Q: The target here is a phycobilisome protein from Bacillaceae, possibly one domain of a longer chain. Its sequence is: MIDIGKKYEEVISRSVKEIFVKYPELDEKFGERGRQKCYEDNVYHFQYLETSAGLGSAKVFTDYALWLNSVLVSRGMSTDHLIDNFRSIITALEAHPEVENGDKFTDHLHQAIYALEESDGTEEVDRPSL
The starting binder is a nanobody of 116 residues, numbered straight along the chain: QVQLQESGGGLVQAGGSLRLSCAASGNISGILAMGWYRQAPGKEREFVAGIARGLTFYADSVKGRFTISRDNAKNTVYLQMNSLKPEDTAVYYCAAYDSDENYLYWGQGTQVTVSS

Backbone model:
Amino acid sequence: MIDIGKKYEEVISRSVKEIFVKYPELDEKFGERGRQKCYEDNVYHFQYLETSAGLGSAKVFTDYALWLNSVLVSRGMSTDHLIDNFRSIITALEAHPEVENGDKFTDHLHQAIYALEESDGTEEVDRPSL
Amino acid sequence: QVQLQESGGGLVQAGGSLRLSCAASGNISGILAMGWYRQAPGKEREFVAGIARGLTFYADSVKGRFTISRDNAKNTVYLQMNSLKPEDTAVYYCAAYDSDENYLYWGQGTQVTVSS
Repeated sequence: MIDIGKKYEEVISRSVKEIFVKYPELDEKFGERGRQKCYEDNVYHFQYLETSAGLGSAKVFTDYALWLNSVLVSRGMSTDHLIDNFRSIITALEAHPEVENGDKFTDHLHQAIYALEESDGTEEVDRPSL
Repeated sequence: QVQLQESGGGLVQAGGSLRLSCAASGNISGILAMGWYRQAPGKEREFVAGIARGLTFYADSVKGRFTISRDNAKNTVYLQMNSLKPEDTAVYYCAAYDSDENYLYWGQGTQVTVSS
């Protein structure tokens, strides 16, 4: 299986950079460990984006997003943080038109943001089978 | 190249059940996800269910009635279809996404007919 972090390295790195521009206190608090964790989280997002695009169904990514949000909200995090991450990915994809399936990724990210905005994060969400 | 072989289709009365199988063979090392699609006459092919890395995904129209599962040792996915309705009548296609090739392989399809 292809290493997703390597395949999308430039886009993910740009997305992570934009997150830390918006939230500079994360860099001060967690340093390089925080950047690496953020990078790894974005690798996970791209795994589901690739699956969603490959299967031709935004449902794959939007279900992942709703599930992840329910986990984050249960730990006291804001849905806005996940939405901001997805928006930073969209911005990074705009800067990298060479990325295969980038238009599908952007479309599925927009649909996930819409789904998150319609959900308050307190609704019951079916847990994907792990 | 990947080859997909579906089985398990047929005729069933409304309220009944069927189990579809799809076996993948060939160069399957790059297969990231597998799933089921269906196409009724005169309609576009639509997503039914998918599985990737143990996560499962369902179209709203089948959620709660259909279950996708995978036998990793046999590289086979199953679609258990319960509480079947006449609107579930379609040709069901297995699909496998190869992320190394960025390519979606398709099976030949198996007919499912649900009589009222």
Where on the target does it sit?

A: On a mostly helical face. The target's helices offer Tyr48, Glu50, Thr51, Gly54, Leu55, Lys59 and Val60, and its loops add Ile2, Ser57, Glu100, Ser129 and Leu130. So greasy patches lie close to charged ones. In the starting model, binder CDR1 and CDR2 cover much of the helical part, CDR3 reaches Ile2, Glu50, Gly54 and Glu100, and framework Asp60 forms a salt bridge with target Lys59. All structures and outcomes here are computed from interface scores; none is measured in an experiment.

Q: Start with binder Leu55 in CDR2. What does the swap Leu55 to Val do?

A: It leaves the mutant level with the parent by the score, so the parent stays as it is. Leu55 rests against target Tyr48 and Leu130. Val55 keeps only light contact with Tyr48, Pro128, Ser129 and Leu130. Valine is smaller but still hydrophobic, which may be why so little changes.

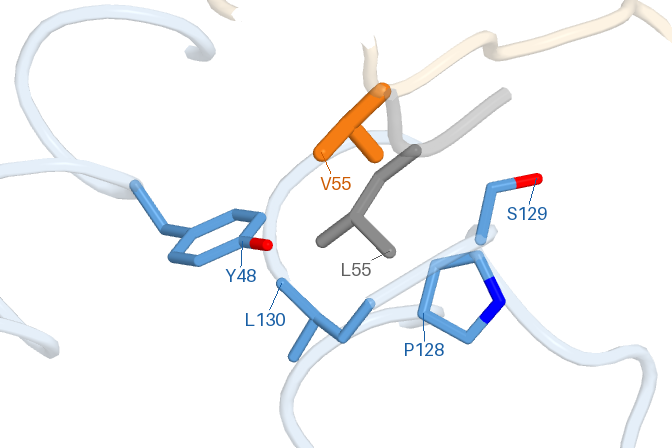
Leu55 to Val, with the old side chain gray, the new one orange, and target residues Tyr48, Pro128, Ser129 and Leu130 blue. Here and below, any dashes link polar atoms that lie close in one sampled model; some don't hold up in repeat predictions, and the text doesn't count them.

Q: And two CDR2 swaps together, Leu55 to Ile and Phe57 to Glu?

A: That mutant is inferior by the score. In the parent, Leu55 meets Tyr48 and Leu130, while Phe57 lies against Tyr48 and Val60. The mutant's predicted placement is too uncertain to read new contacts from. Glu57 puts a negative charge where an aromatic ring met a hydrophobic valine, a likely cost, though the pair doesn't separate the two effects.

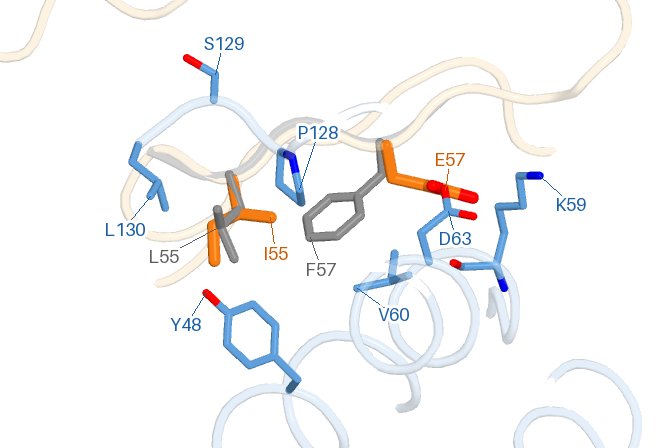
Leu55 to Ile and Phe57 to Glu, laid onto the earlier pose, near target Tyr48, Lys59, Val60, Asp63, Pro128, Ser129 and Leu130.

Q: Move to CDR1. What about Ile31 to Arg with Ala33 to Ile?

A: By the score, this one is inferior to the parent. Ile31 only grazes target Met1, but Ala33 sits against target Leu55. The model gives no dependable position for either new side chain. Isoleucine is bulkier than alanine and may crowd that spot; whether Arg31 also hurts can't be told from the pair.

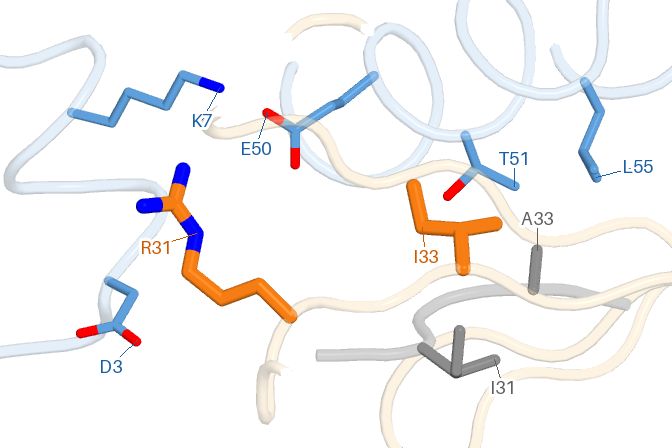
Ile31 to Arg and Ala33 to Ile, near target Asp3, Lys7, Glu50, Thr51 and Leu55.

Q: In CDR3, what happens with Ser99 to Phe?

A: The mutant is inferior by the score, and here a single swap carries the result. Ser99 has only slight contact with target Ile2 and Glu50, and the model can't place Phe99 reliably. A large aromatic ring in place of a small polar side chain is probably a poor match beside charged Glu50.

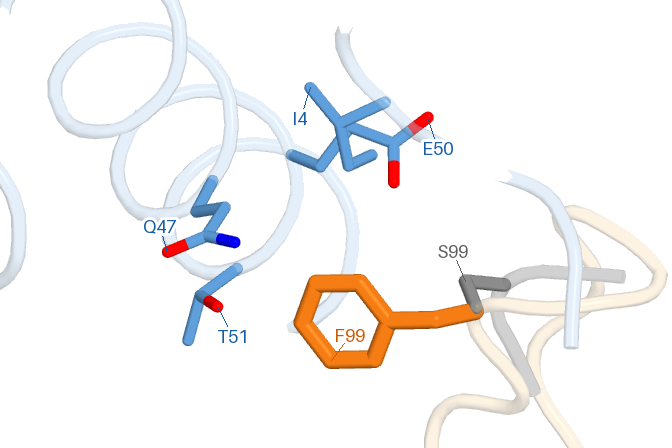
Ser99 to Phe, near target Ile4, Gln47, Glu50 and Thr51.

Q: Try Leu55 to Arg in CDR2 along with Asn102 to Asp in CDR3.

A: Inferior again by the score. The parent's Leu55 touches Tyr48 and Leu130, and its Asn102 hydrogen-bonds to target Glu100. No trustworthy contacts can be read for the replacements. Asp102 would bring a negative charge towards the negative Glu100, which may repel it. Arg55 could be at fault too, since the swaps come together.

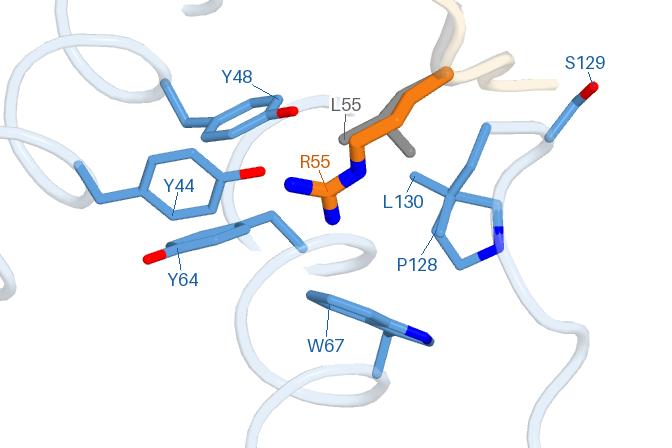
Leu55 to Arg, laid onto the earlier pose, near target Tyr44, Tyr48, Tyr64, Trp67, Pro128, Ser129 and Leu130.

Q: What if two CDR3 neighbours change, Ser99 to Met and Asp100 to Val?

A: The score puts this mutant below the parent: it is inferior. Ser99 lies loosely near Ile2 and Glu50, while the Asp100 side chain hydrogen-bonds to the backbone of Ile2. The new pose is unsettled, so the replacement contacts stay unknown. As with Phe99, a bigger, greasier residue takes the place of a small polar serine near Glu50, a plausible reason. The share due to Val100 is open.

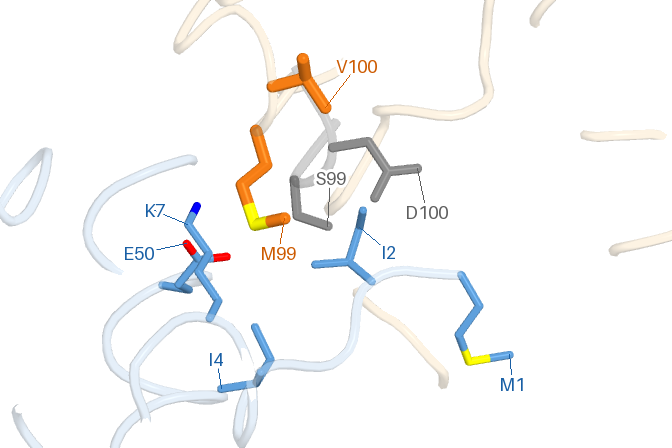
Ser99 to Met and Asp100 to Val, near target Met1, Ile2, Ile4, Lys7 and Glu50.

Q: Next, Ala33 to Glu in CDR1 with Leu55 to Ser in CDR2?

A: This mutant is inferior by the score. Ala33 meets the target's own Leu55, and the binder's Leu55 meets target Tyr48 and Leu130. Both replacements are more polar than what they replace, which probably suits these hydrophobic neighbours badly. The prediction gives no clear new pose, and the two swaps can't be judged apart.

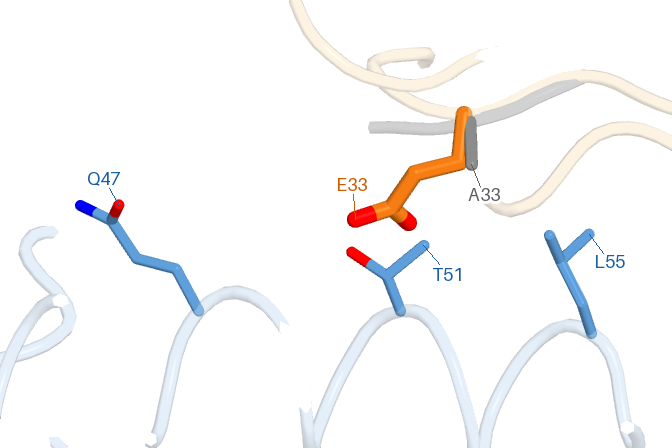
Ala33 to Glu, laid onto the earlier pose, near target Gln47, Thr51 and Leu55.

Q: Then Leu55 to Ile in CDR2, paired with Asp100 to Leu in CDR3?

A: The pair is superior to the parent by the score, so both swaps carry forward. Ile55 keeps its contact with Tyr48 but no longer reaches Leu130. Leu100 gives up Asp100's hydrogen bond to the Ile2 backbone, yet still rests against Ile2. A hydrophobic side chain probably suits Ile2 better than a charged one, but the pair leaves the credit undivided.

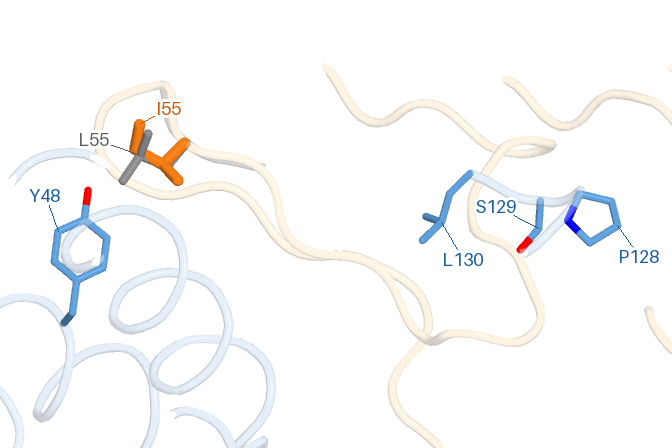
Leu55 to Ile, near target Tyr48, Pro128, Ser129 and Leu130.

Q: With Ile55 and Leu100 now in the parent, what about Phe57 to Arg and Leu104 to Lys?

A: Far inferior by the score. Phe57, in CDR2, covers Tyr48 and Val60; Leu104, in CDR3, lies lightly against Gly54 and Leu55. The swaps put two positive charges where two hydrophobic side chains were, a likely mismatch with Val60 and Leu55. The mutant's pose is too doubtful to show more, or to say which swap costs more.

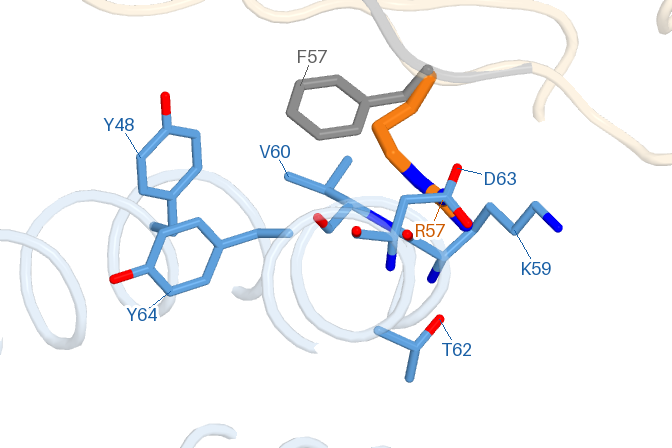
Phe57 to Arg, laid onto the earlier pose, near target Tyr48, Lys59, Val60, Thr62, Asp63 and Tyr64.

Q: Does a milder change fare differently, say Phe57 to His with Leu100 to Phe?

A: No, this mutant is also far inferior by the score. Phe57 contacts Tyr48 and Val60, and Leu100 contacts Ile2; neither replacement has a reliable modelled position. Histidine keeps a ring but is more polar than phenylalanine, which may weaken the match to Val60. Phe100 changes at the same time, so the loss can't be pinned on His57 alone.

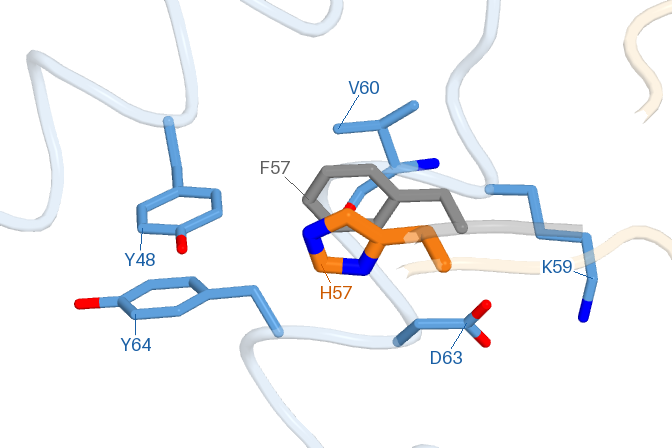
Phe57 to His, near target Tyr48, Lys59, Val60, Asp63 and Tyr64.

Q: Consider Leu32 to Arg in CDR1 and Ile55 to Met in CDR2.

A: The mutant and the parent are about equal by the score, and the parent is kept. Leu32 lies against Glu50 in this parent, whereas Arg32 has only faint contact with Ile2 and Ile4. Met55 keeps the contact with Tyr48 that Ile55 makes, as might be expected of another hydrophobic side chain.

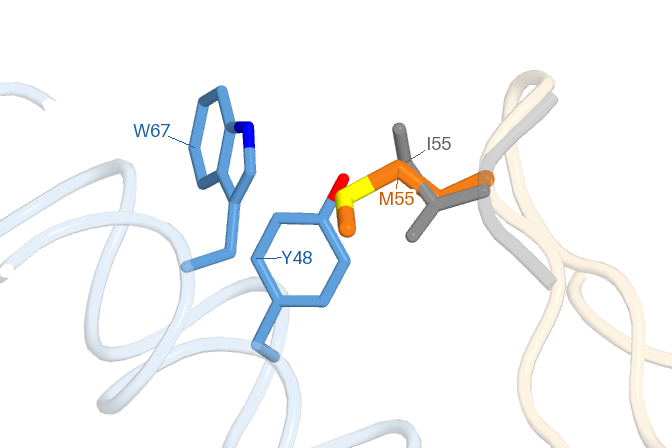
Ile55 to Met, near target Tyr48 and Trp67.

Q: And Leu32 to Thr by itself?

A: That swap is superior by the score, and Thr32 joins the parent. Leu32's contact with Glu50 gives way to one between Thr32 and Ile2. Nearby, Ser99 gains hydrogen bonds to Lys7 and Glu50. A smaller, more polar residue seems to suit this charged neighbourhood better than leucine does.

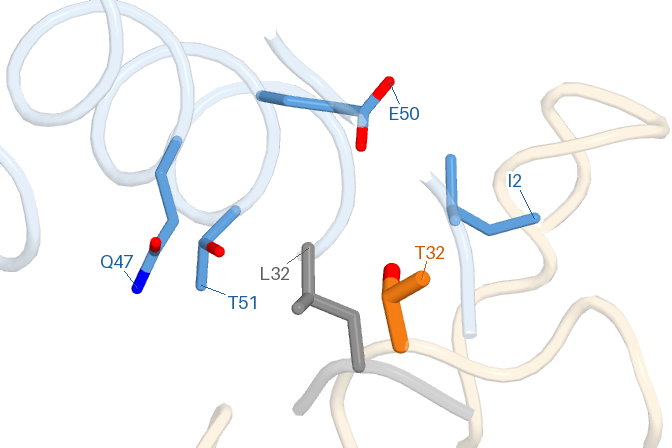
Leu32 to Thr, near target Ile2, Gln47, Glu50 and Thr51.

Q: If small is good there, what about going smaller still, Thr32 to Ala?

A: Alanine is inferior to threonine by the score. Ala32 holds no lasting contact with the target, and Ser99 loses its hydrogen bonds to Lys7 and Glu50. So small size alone doesn't seem to be enough; threonine's polarity probably matters as well.

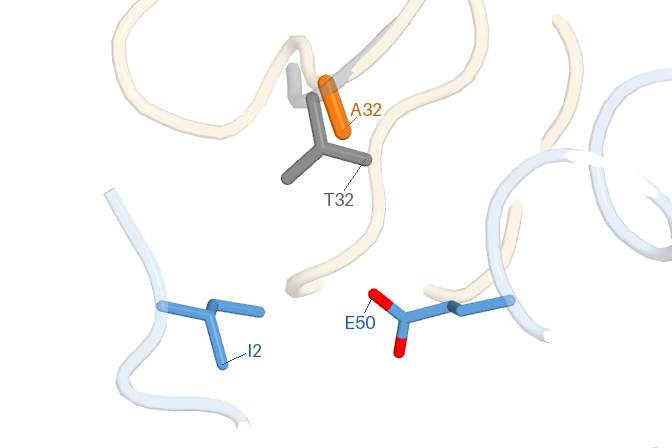
Thr32 to Ala, near target Ile2 and Glu50.

Q: Back to CDR2. What does Phe57 to Glu do alone?

A: It makes the mutant far inferior by the score, and with nothing else changed, the loss belongs to this position. Phe57 covers Tyr48 and Val60, and the model finds no dependable place for Glu57. A charged side chain is likely a poor partner for Val60, and it can't supply the lost aromatic surface.

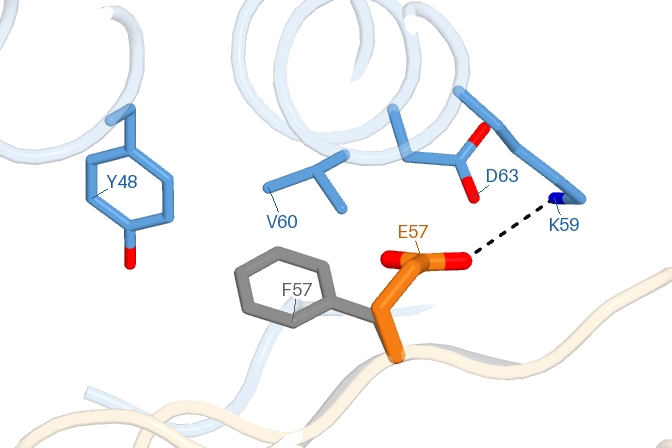
Phe57 to Glu, near target Tyr48, Lys59, Val60 and Asp63.

Q: How about Ile55 to Leu with Tyr97 to Lys in CDR3?

A: Far inferior, again by the score. Ile55 touches Tyr48, and Tyr97 lies against Glu50 and Gly54. Lysine could in principle attract Glu50, so charge doesn't explain the drop; losing the aromatic ring may. Leucine already served at 55 in the starting design, which makes Lys97 the likelier culprit, but the pair doesn't prove it, and the pose is unclear.

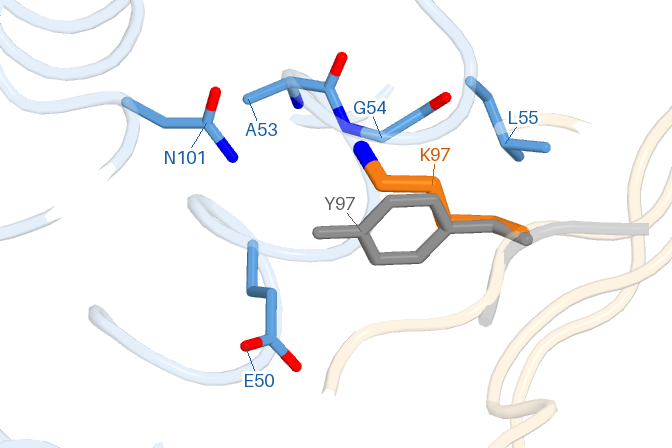
Tyr97 to Lys, laid onto the earlier pose, near target Glu50, Ala53, Gly54, Leu55 and Asn101.

Q: At the far end of CDR3, what about Asn102 to Tyr?

A: This mutant is inferior by the score, although its contacts look busy. Asn102 hydrogen-bonds to target Asn101. Tyr102 instead lies against Lys7 and Glu100, while Tyr97 gains a hydrogen bond to Asn101. The contacts don't clearly explain the loss; perhaps the compact, polar asparagine simply fits this polar corner better.

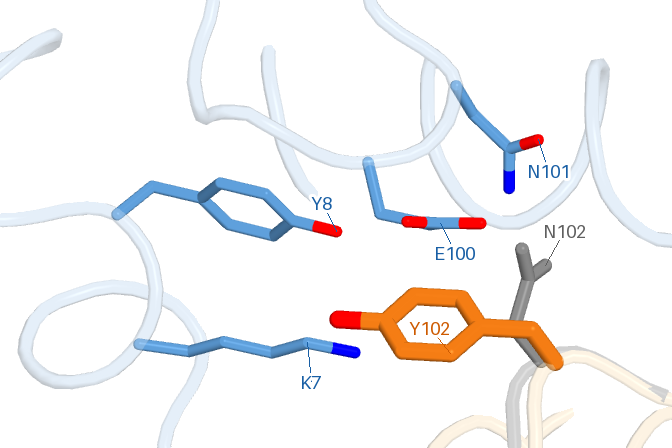
Asn102 to Tyr, near target Lys7, Tyr8, Glu100 and Asn101.

Q: And two more in CDR2, Arg53 to Pro and Thr56 to Val?

A: Together they are superior by the score, and both enter the parent. Arg53 has only loose contact with Met1, Ile2, Ile4 and Gln47, and Pro53 has none that lasts. Thr56's side-chain hydrogen bond to the Ser129 backbone is replaced by one between the two backbones, and Val56 also rests against Ser129 and Leu130. Around them, Phe47 gains contact with Leu55, Ile55 with Thr51, and Phe57 with Lys59, though Phe57 loses Tyr48. Valine's hydrophobic side chain probably suits Leu130, but Pro53's part isn't isolated.

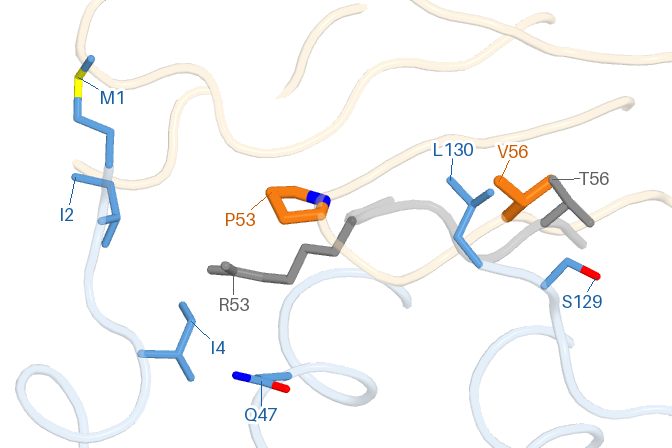
Arg53 to Pro and Thr56 to Val, near target Met1, Ile2, Ile4, Gln47, Ser129 and Leu130.

Q: Which design stands as the best overall, then?

A: The current parent, with Leu32 to Thr, Arg53 to Pro, Leu55 to Ile, Thr56 to Val and Asp100 to Leu. It is far superior to the starting design by the score, and its interface is modelled with confidence. Whether it binds in reality is unknown. Its sequence is: QVQLQESGGGLVQAGGSLRLSCAASGNISGITAMGWYRQAPGKEREFVAGIAPGIVFYADSVKGRFTISRDNAKNTVYLQMNSLKPEDTAVYYCAAYDSLENYLYWGQGTQVTVSS

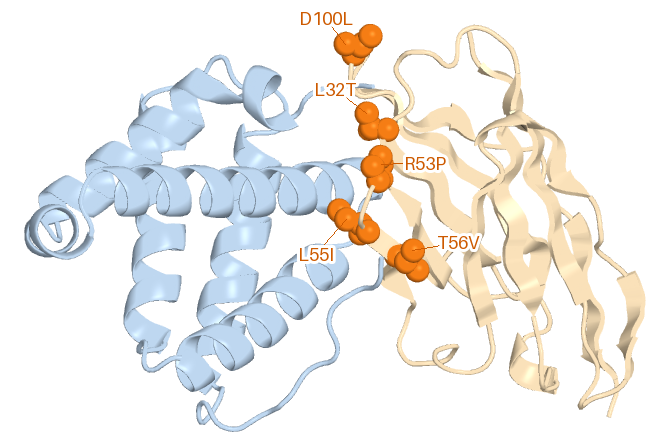
The whole final complex, target pale blue and binder pale orange, with side chains that differ from the start as orange spheres.

Q: So what does this target want from a binder?

A: The predictions favor a hydrophobic core with small polar groups placed beside it. Position 57 is the clearest case: they favor phenylalanine against Val60, and Glu alone is far inferior there. Arg and His also lose, though each comes with a second swap.

Position 55 accepts several hydrophobic side chains near Tyr48. Val matches Leu, and Ile sits in the best design. Ser and Arg appear only in losing pairs, so the case against them is weaker. At 56, Val looks suitable beside Leu130, with the same doubt about shared credit.

At 100, Leu suits Ile2 in a winning pair, while Val and Phe occur only in losing ones. Small, polar residues are favored at 32 and 99, near Glu50 and Lys7: Thr beats both Leu and Ala at 32, and Phe is a poor replacement for Ser99.

Keep Tyr97 against Glu50 and Gly54, Asn102 by Glu100 and Asn101, and small Ala33 against target Leu55, though only Asn102 is tested by a swap of its own. Asp60's salt bridge with Lys59 also looks worth keeping, but no mutant tests it. Above all, avoid placing charge against Val60, or bulk at 99.